Student: A serine sits beside a stretch of greasy side chains on our target, the acyl carrier protein from Hungatella. How does the minibinder meet that site?

The target sequence is: MIFDGNLLKLGLKFKPPDSHRRRIKGGMNMYKQLKELVTQYVDVSPESITRDSRFVEDLGFDSLDFIAMIGDIEEHFQIETDISDLLEIKTVDDMFRYIERVAVS

The starting binder is: MSKEEIKEMFEEVEREAEELYEAFKNNPNLKKVIEKLMVYIDSVKEIMETKPDSEEELRMLKQILDIFRDAIRKLRESQ

Predicted complex (target, then binder):
């Protein structure tokens, strides 16, 4: 993805400025940042939050918390979200993958 | 839920969000959340202007509007 071909094969000694993936940040750092945003809305330690944690059933989010968190996510990651896509987001992993998808496009 | 009921639900949500905006426009934190809610309400309005009538579309709209109503209720309770 970062560099999906073989740079050497094209003489791409430089990946053209496709380092935008890094600009949005590394995937592991993005997950850590998402967890930090989530902890602003719940009374749990970041260590207890996993990718399988469900926003409503496990973390206790209500609709207001979710909408407020989405606003923070949009500002932090500099993305726009689509409300109909957010209906399918139930776990932290769902949100993380959504952010990854929207940020790359 | 019928298209008419969805439309009535949307109109109530829109009116309530505007009322909350006026009530809380001088509170920066609440104002920010209400503004985000109003942006999403506008997105739903655009969807409704396409006149969706499939059962799945109406179910999706009801789910979204239920989320908005719950958020509005929580905002009123936060005072």
């Amino acid at each position: 993805m970062i560099f999906d071909g073989n740079l050497l094969k094209l003489g791409l000694k430089f990946k053209p400025p496709d380092s935008h993936r890094r600009r949005i940040k590394g995937g592991m750092n993005m997950y850590k940042q998402l967890k930090e945003l989530v902890t602003q809305y719940v009374d749990v330690s970041p260590e207890s939050i996993t990718r399988d944690s469900r926003f409503v059933e496990d973390l206790g989010f209500d609709s207001l918390d979710f909408i407020a968190m989405i606003g923070d996510i949009e500002e932090h990651f500099q993305i726009e979200t689509d409300i109909s896509d957010l209906l399918e987001i139930k776990t932290v992993d769902d949100m993380f993958r959504y952010i990854e998808r929207v940020a790359v496009s | 839920m019928s298209k008419e009921e969805i439309k009535e639900m949307f109109e109530e949500v829109e009116r309530e969000a505007e009322e909350l905006y006026e009530a809380f426009k001088n509170n920066p934190n609440l104002k920010k959340v209400i503004e985000k809610l109003m942006v999403y309400i506008d997105s739903v309005k655009e969807i409704m202007e396409t006149k969706p009538d499939s059962e799945e579309e109406l179910r999706m709209l009801k789910q979204i509007l239920d989320i908005f109503r719950d958020a509005i209720r929580k905002l009123r309770e936060s005072q």

Tutor: Every structure and binding effect here is a computer prediction, not a measurement. That serine, target Ser63, hydrogen-bonds to Asp70 on the binder's third helix, a helix that also covers target Leu64, Ile83 and Leu87. On the binder's second helix, Lys36 forms a salt bridge with target Glu74, while Tyr40 lies against target Ile70 and Ile83 and hydrogen-bonds to Thr81. This binder is our first working design.

Student: Suppose I say V33S with L37F would impair recognition of the target. True?

Tutor: True, predicted recognition is greatly impaired. On the second helix, binder Val33 rests on target Ala68, which serine only grazes. Binder Phe37 gains packing against target Ile67, but the pose shifts. Either the lost nonpolar contact or the added bulk could be responsible.

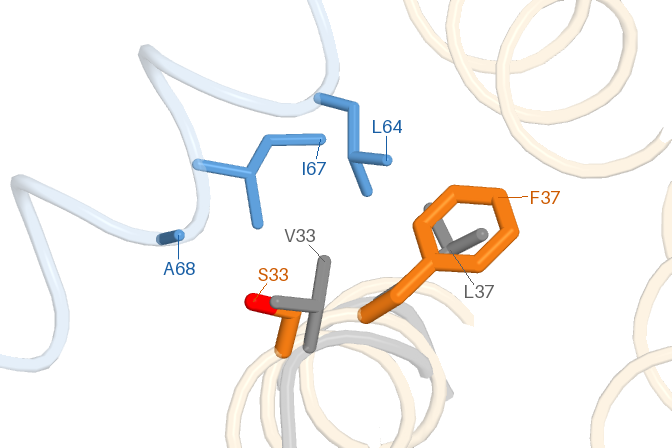
V33S and L37F near target Leu64, Ile67 and Ala68, with old side chains gray, new ones orange and target residues blue. Each close-up shows one of several predicted models, with close polar atoms joined by dashes; only those that persist from model to model count as bonds in the text.

Student: Would the K36R and S43T mutant hurt the binder's grip?

Tutor: Yes, it would sharply weaken modelled binding. Binder Arg36 keeps the salt bridge to target Glu74, and Thr43 settles against target Ile83. However, the binder moves, and its Val33 and Phe68 lose their packing, which may outweigh those gains.

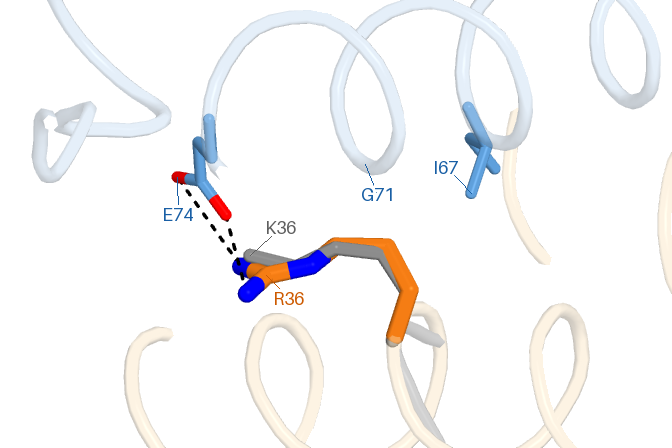
K36R beside target Ile67, Gly71 and Glu74.

Student: Is the D70E and L75Q mutant worse at binding than the working design?

Tutor: Yes, it is predicted to be far worse. No reliable pose emerges, so its contacts are unknown. Lengthening binder Asp70 might spoil the hydrogen bond to target Ser63, and polar glutamine may suit target Leu64 less than leucine does.

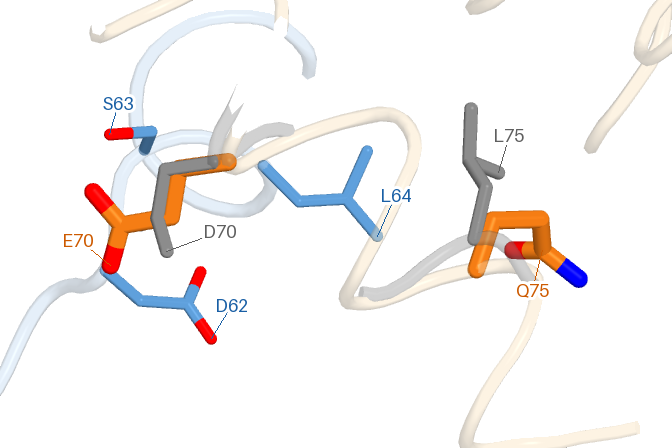
D70E and L75Q, laid onto the earlier pose, near target Asp62, Ser63 and Leu64.

Student: If K32D and S43I were adopted, would they be worth keeping?

Tutor: No, computed binding declines steeply. Binder Lys32 brushes target Glu75, whereas aspartate finds no lasting partner and may be repelled by that acidic surface. Binder Ile43 only skims target Ile83, as the serine does, and the pose changes.

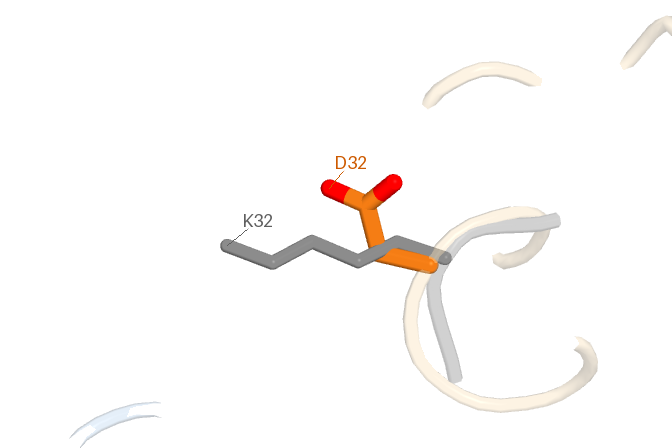
K32D, with no target residue close enough to be drawn.

Student: Were the binder to carry Y40L and S43Y, how would it fare?

Tutor: Likely far worse than the working design. Binder Leu40 meets target Ile67 and Ile83 but has no hydroxyl to bond with Thr81. The new binder Tyr43 hardly reaches that patch, so it seems a poor substitute, and binder Phe68 comes away from target Ile83.

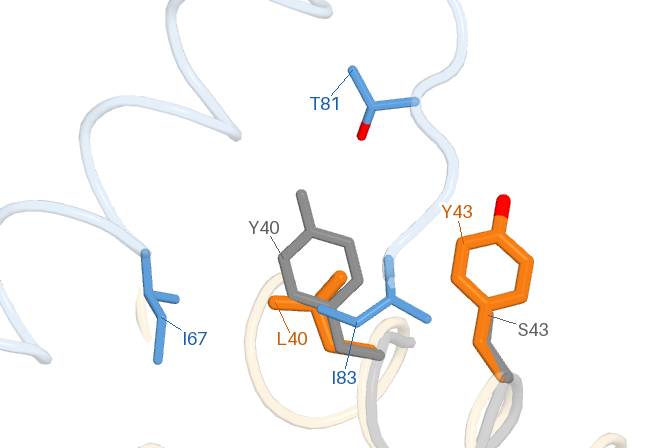
Y40L and S43Y with target Ile67, Thr81 and Ile83.

Student: I need a binder at least as good as the working design. Does Y40M with A71Y clear that bar?

Tutor: No, it is predicted to fall far short, and it cannot be placed on the target with confidence. Methionine lacks the ring and hydroxyl of binder Tyr40, while tyrosine may be too large where binder Ala71 meets target Ser63 and Leu64.

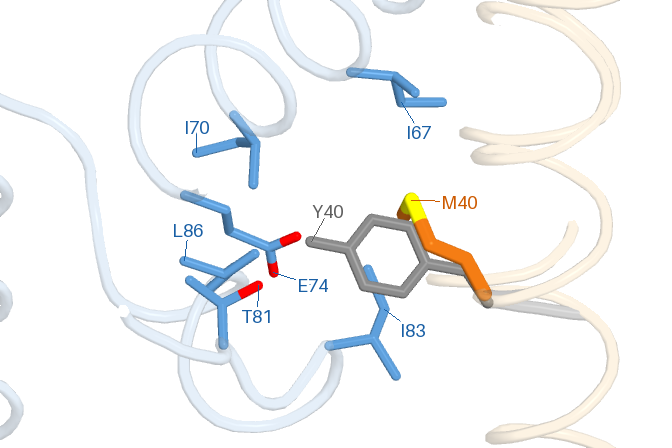
Y40M, laid onto the earlier pose, near target Ile70, Thr81 and Ile83.

Student: I67F with L75I would impair recognition. True?

Tutor: Not true; predicted recognition improves. Binder Ile67, on the third helix, hardly reaches the target, but phenylalanine presses against target Ser63, Phe66 and Ile67. Binder Ile75 keeps the contact with target Leu64. As the pose adjusts, binder Gln63 and Ala71 lose packing, while the Ala71 backbone gains a hydrogen bond to target Ser63. The ring plausibly fills a hydrophobic gap, though its effect is not isolated. Both replacements enter the working design.

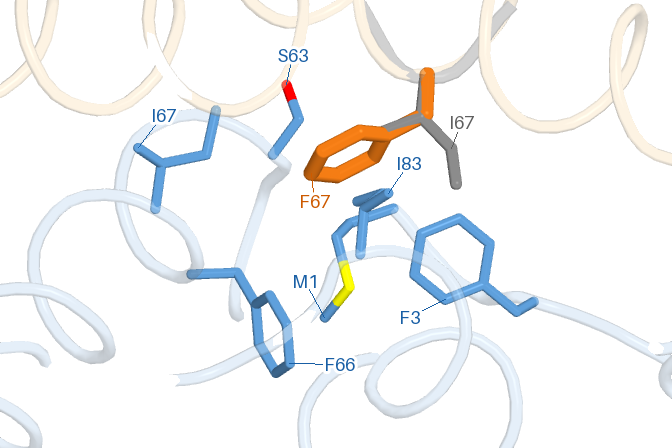
I67F among target Ser63, Phe66, Ile67 and Ile83.

Student: Would D70I with K74N hurt the binder's grip?

Tutor: Yes, expected binding is much weaker. Isoleucine cannot make the side-chain hydrogen bond that binder Asp70 makes to target Ser63, and the bond from the binder's Ala71 backbone goes too. Binder Asn74, shorter than lysine, still meets target Asp62 but misses Leu64.

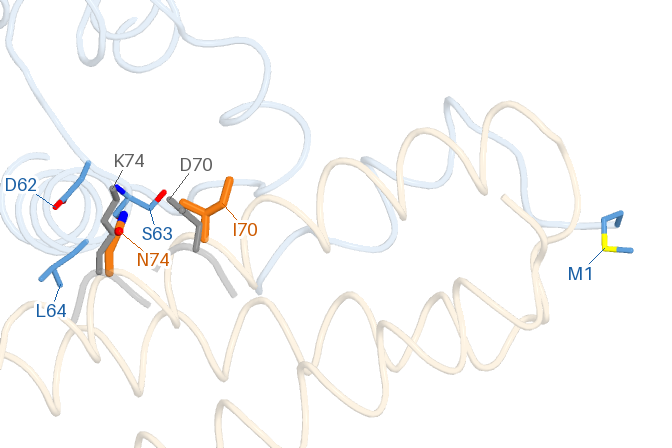
K74N and D70I beside target Asp62, Ser63 and Leu64.

Student: Is the K36R and D70S mutant worse than the working design?

Tutor: Yes, it is modelled as worse. Binder Arg36 still pairs with target Glu74, and binder Ser70 still bonds to target Ser63, but each loses its packing against that partner. Binder Ile64 also leaves target Ile83. Keeping the polar links alone may not be enough.

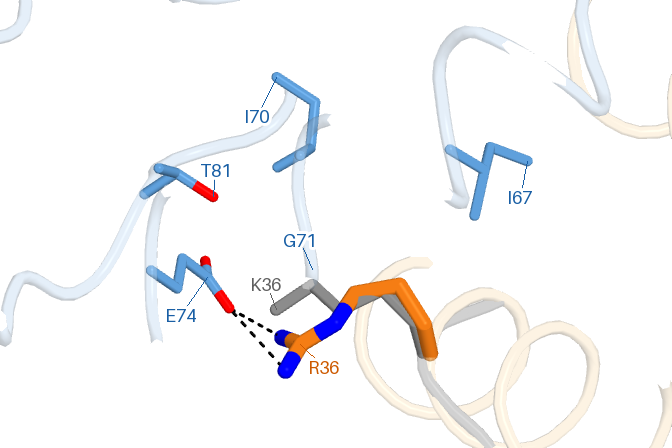
K36R near target Ile67, Ile70 and Glu74.

Student: Would N29R and I64Y be worth keeping for binding purposes?

Tutor: Yes, predicted binding improves, and both join the working design. Binder Tyr64 keeps target Ile83 and Leu87 and trades Leu10 for Ser84; a ring with a polar tip may suit this edge of the hydrophobic patch. In the shifted pose, binder Phe67 gains target Leu87, while binder Ile75 leaves target Leu64. Binder position 29 has no stable contact either way, though it could still contribute.

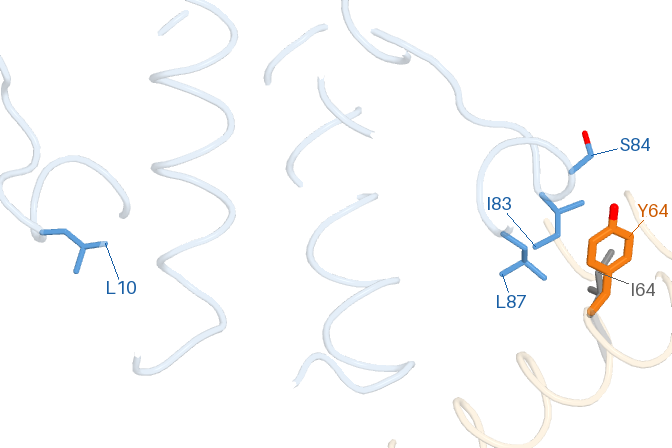
I64Y with target Leu10, Ile83, Ser84 and Leu87.

Student: How would a binder carrying K36I and L37S fare?

Tutor: Likely much worse. Binder Ile36 still touches target Ile67 but has no charge to pair with Glu74. Binder Ser37, like the leucine, only grazes target Ile67. The pose moves, and contacts are both gained and lost, but the missing salt bridge is a reasonable suspect.

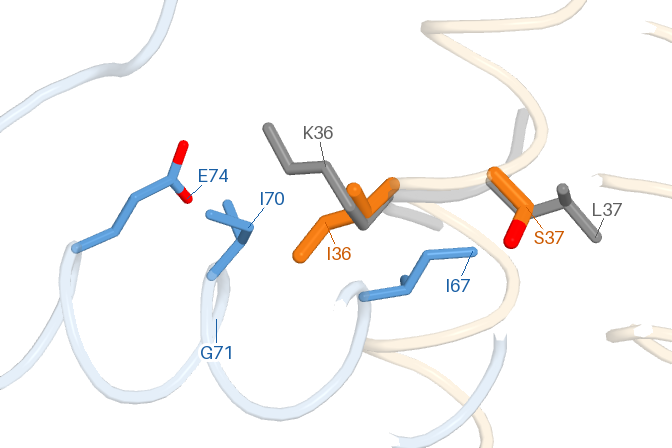
K36I and L37S near target Ile67, Ile70, Gly71 and Glu74.

Student: Does V33Y with F68V at least match the working design?

Tutor: No, it falls far short in the predictions. Binder Val33 now nestles among target Leu64, Ile67 and Ala68, and the bulkier tyrosine keeps only Ala68. Shrinking binder Phe68 nearly removes its contact with target Ile83. The pose also shifts, and a backbone hydrogen bond between binder Asp70 and target Ser63 disappears.

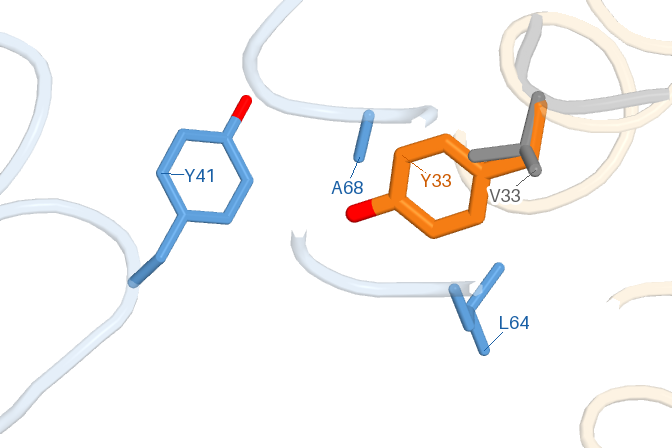
V33Y beside target Tyr41, Leu64 and Ala68.

Student: K32N with V33L would impair recognition. Is that true?

Tutor: True, computed recognition suffers badly. In the working design, binder Lys32 forms salt bridges with target Asp72 and Glu75, which neutral asparagine cannot do. Binder Leu33 loses target Ile67, and the backbone bond between binder Asp70 and target Ser63 again goes. Extra packing elsewhere apparently does not compensate.

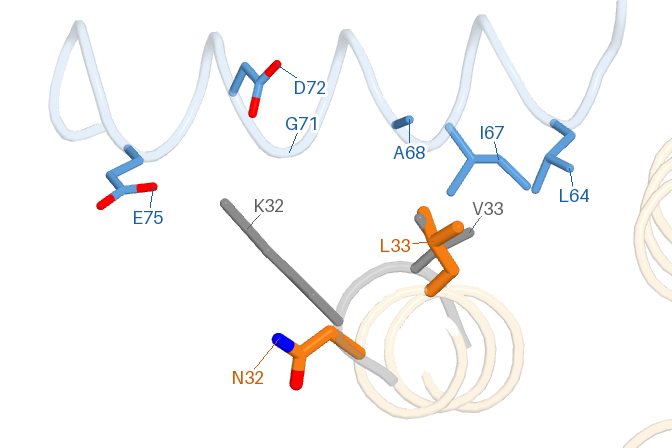
V33L and K32N near target Leu64, Ala68, Asp72 and Glu75.

Student: Would I47M with A71V loosen the binder's grip?

Tutor: No, it is predicted to improve it. Binder Val71 keeps the backbone hydrogen bond to target Ser63 and adds packing against target Ser63 and Ile67, suggesting room for a small branched side chain. Binder Met47 lightly brushes target Asp82, Ile83 and Ser84. Binder Leu37 and Tyr40 close onto target Ile67 as binder Val33 leaves it, and binder Ile75 regains target Leu64. Either replacement may contribute, and both are carried forward.

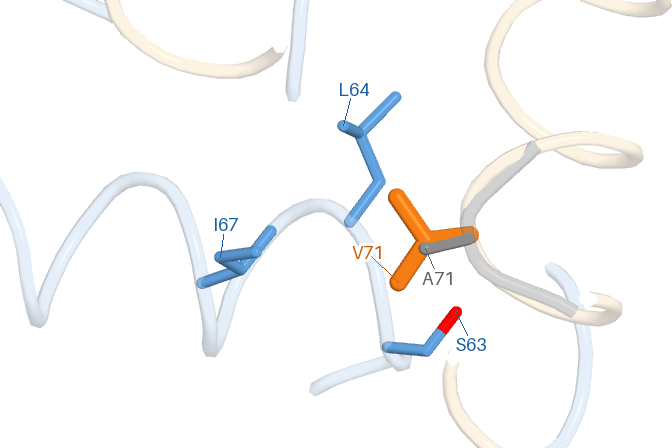
A71V with target Ser63, Leu64 and Ile67.

Student: Is the S43W and F67V mutant a worse binder than this working design?

Tutor: Yes, far worse by prediction. Binder Phe67 spans target Ser63, Phe66, Ile67, Ile83 and Leu87, whereas valine scarcely reaches Leu87. Binder Val71 also loses its bond to target Ser63. Binder Trp43 gains packing on target Asp82, Ile83 and Ser84, but that probably cannot offset a hollow in the middle of the interface.

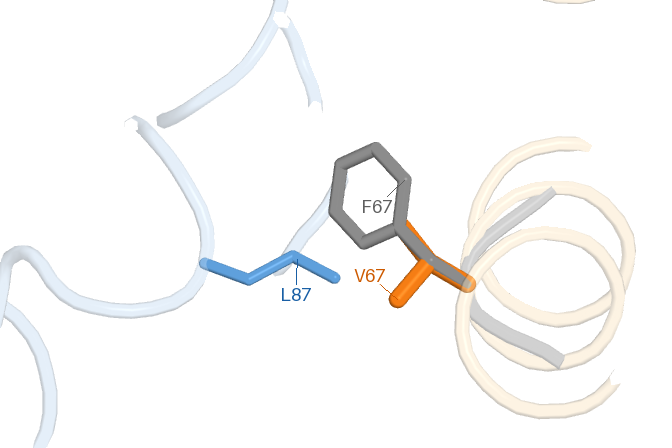
F67V beside target Leu87.

Student: If V33T and K74R were adopted, would they be worth keeping?

Tutor: Not especially; modelled binding barely changes, so the working design stands. Binder Thr33, shaped much like valine, still rests on target Ala68. Binder Arg74 keeps the lysine's contacts and adds a salt bridge to target Asp62, with no evident net benefit.

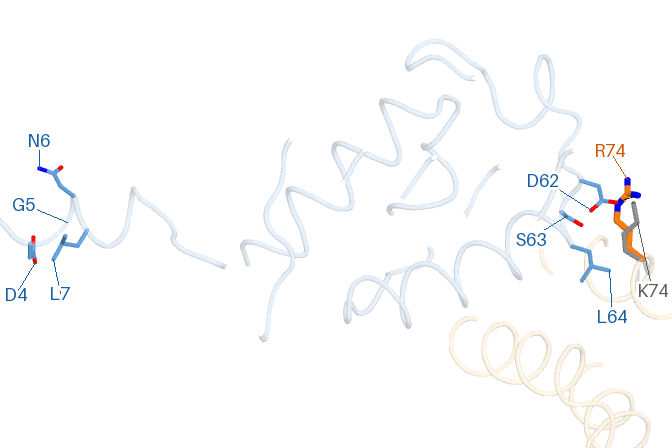
K74R near target Asp62, Ser63 and Leu64.

Student: Were the binder to carry V33T and V39R, how would it fare?

Tutor: Likely on par with the working design, so neither is kept. Binder Arg39 forms a salt bridge with target Glu74 where valine has no regular partner, while binder Thr33 sits more loosely by target Ala68. These effects may cancel, or both may be small.

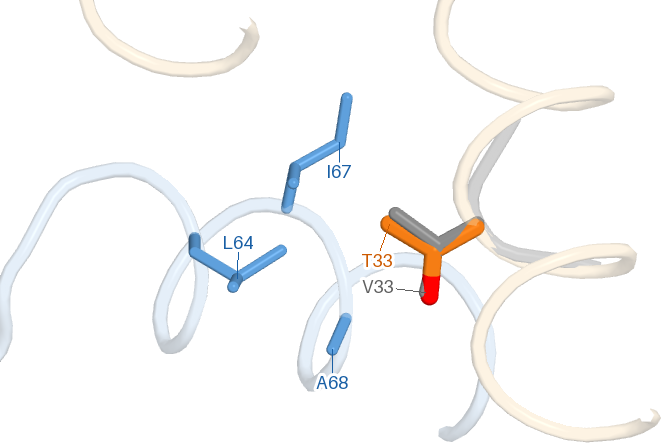
V33T with target Leu64, Ile67 and Ala68.

Student: I need something no weaker than the working design. Does R29K with S78K qualify?

Tutor: Yes, it is predicted to match it, though it is not adopted. Binder position 29 loses a glancing contact with target Gly11, and binder position 78 swaps one with target Leu7 for one with Leu64. Both seem too peripheral to matter much.

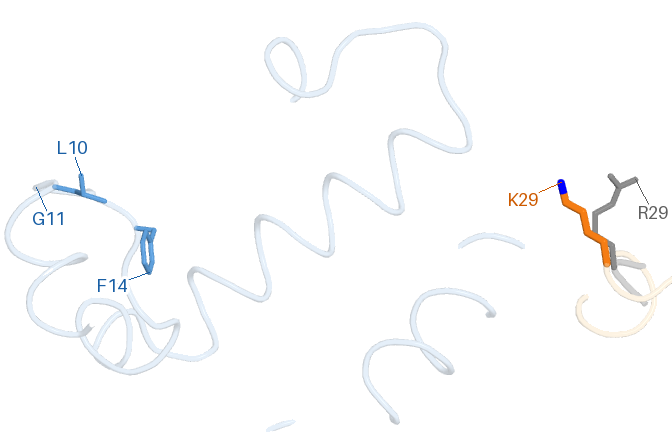
R29K near target Leu10, Gly11 and Phe14.

Student: D70V with E77D would impair recognition. True?

Tutor: True, predicted recognition is impaired. Binder Val70 loses the hydrogen bond to target Ser63, as does the backbone of binder Val71, and binder Phe67 slips off target Phe66. Binder position 77 has no lasting contact before or after, so position 70 is the likelier cause.

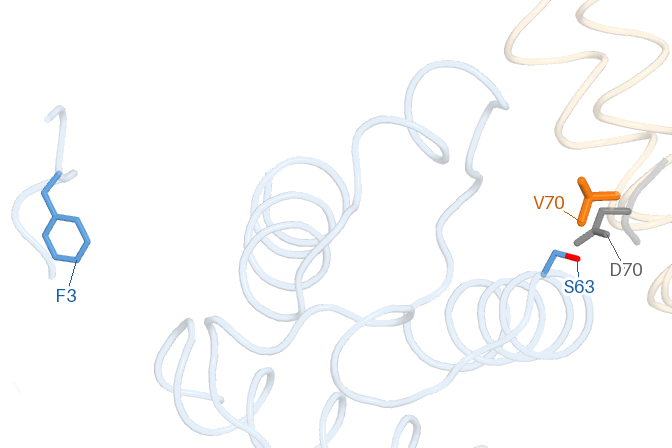
D70V beside target Phe3 and Ser63.

Student: Which design comes out best overall?

Tutor: The one carrying N29R, I47M, I64Y, I67F, A71V and L75I. It is predicted to bind far better than the starting binder, with a confidently modelled interface.

Its sequence is: MSKEEIKEMFEEVEREAEELYEAFKNNPRLKKVIEKLMVYIDSVKEMMETKPDSEEELRMLKQYLDFFRDVIRKIRESQ

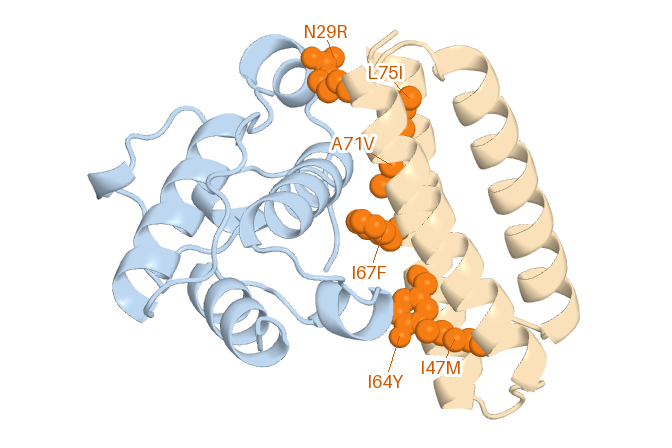
The whole final complex, with the target pale blue, the binder pale orange and side chains that differ from the start as orange spheres.

Student: So what does this target want from a binder?

Tutor: The replacements come in pairs, so preferences at single positions are inferences. The predictions favor a well-filled hydrophobic center. On the binder's third helix, that means aromatic Phe67 reaching target Phe66 and Ile67, Tyr64 and Phe68 against target Ile83, a compact Val71 by target Ser63, and an aliphatic residue at position 75 over target Leu64. The second helix supplies a small branched residue at position 33, valine or threonine, and the ring of Tyr40.

Around that center, they favor specific polar partners: binder Asp70 and the Val71 backbone for target Ser63, the binder's Tyr40 hydroxyl for target Thr81, binder Lys32 and Lys36 for target Asp72, Glu75 and Glu74, and a long basic side chain at binder position 74 beside target Asp62.

They disfavor mutants that shrink the binder's aromatic residues, remove those positive charges, replace Asp70, or put bulky residues at positions 33 or 71. Every mutant with arginine at position 36 or a larger residue in place of Ser43 also has weaker predicted binding, so a new contact appears worthwhile only when the central packing and its polar partners stay in place.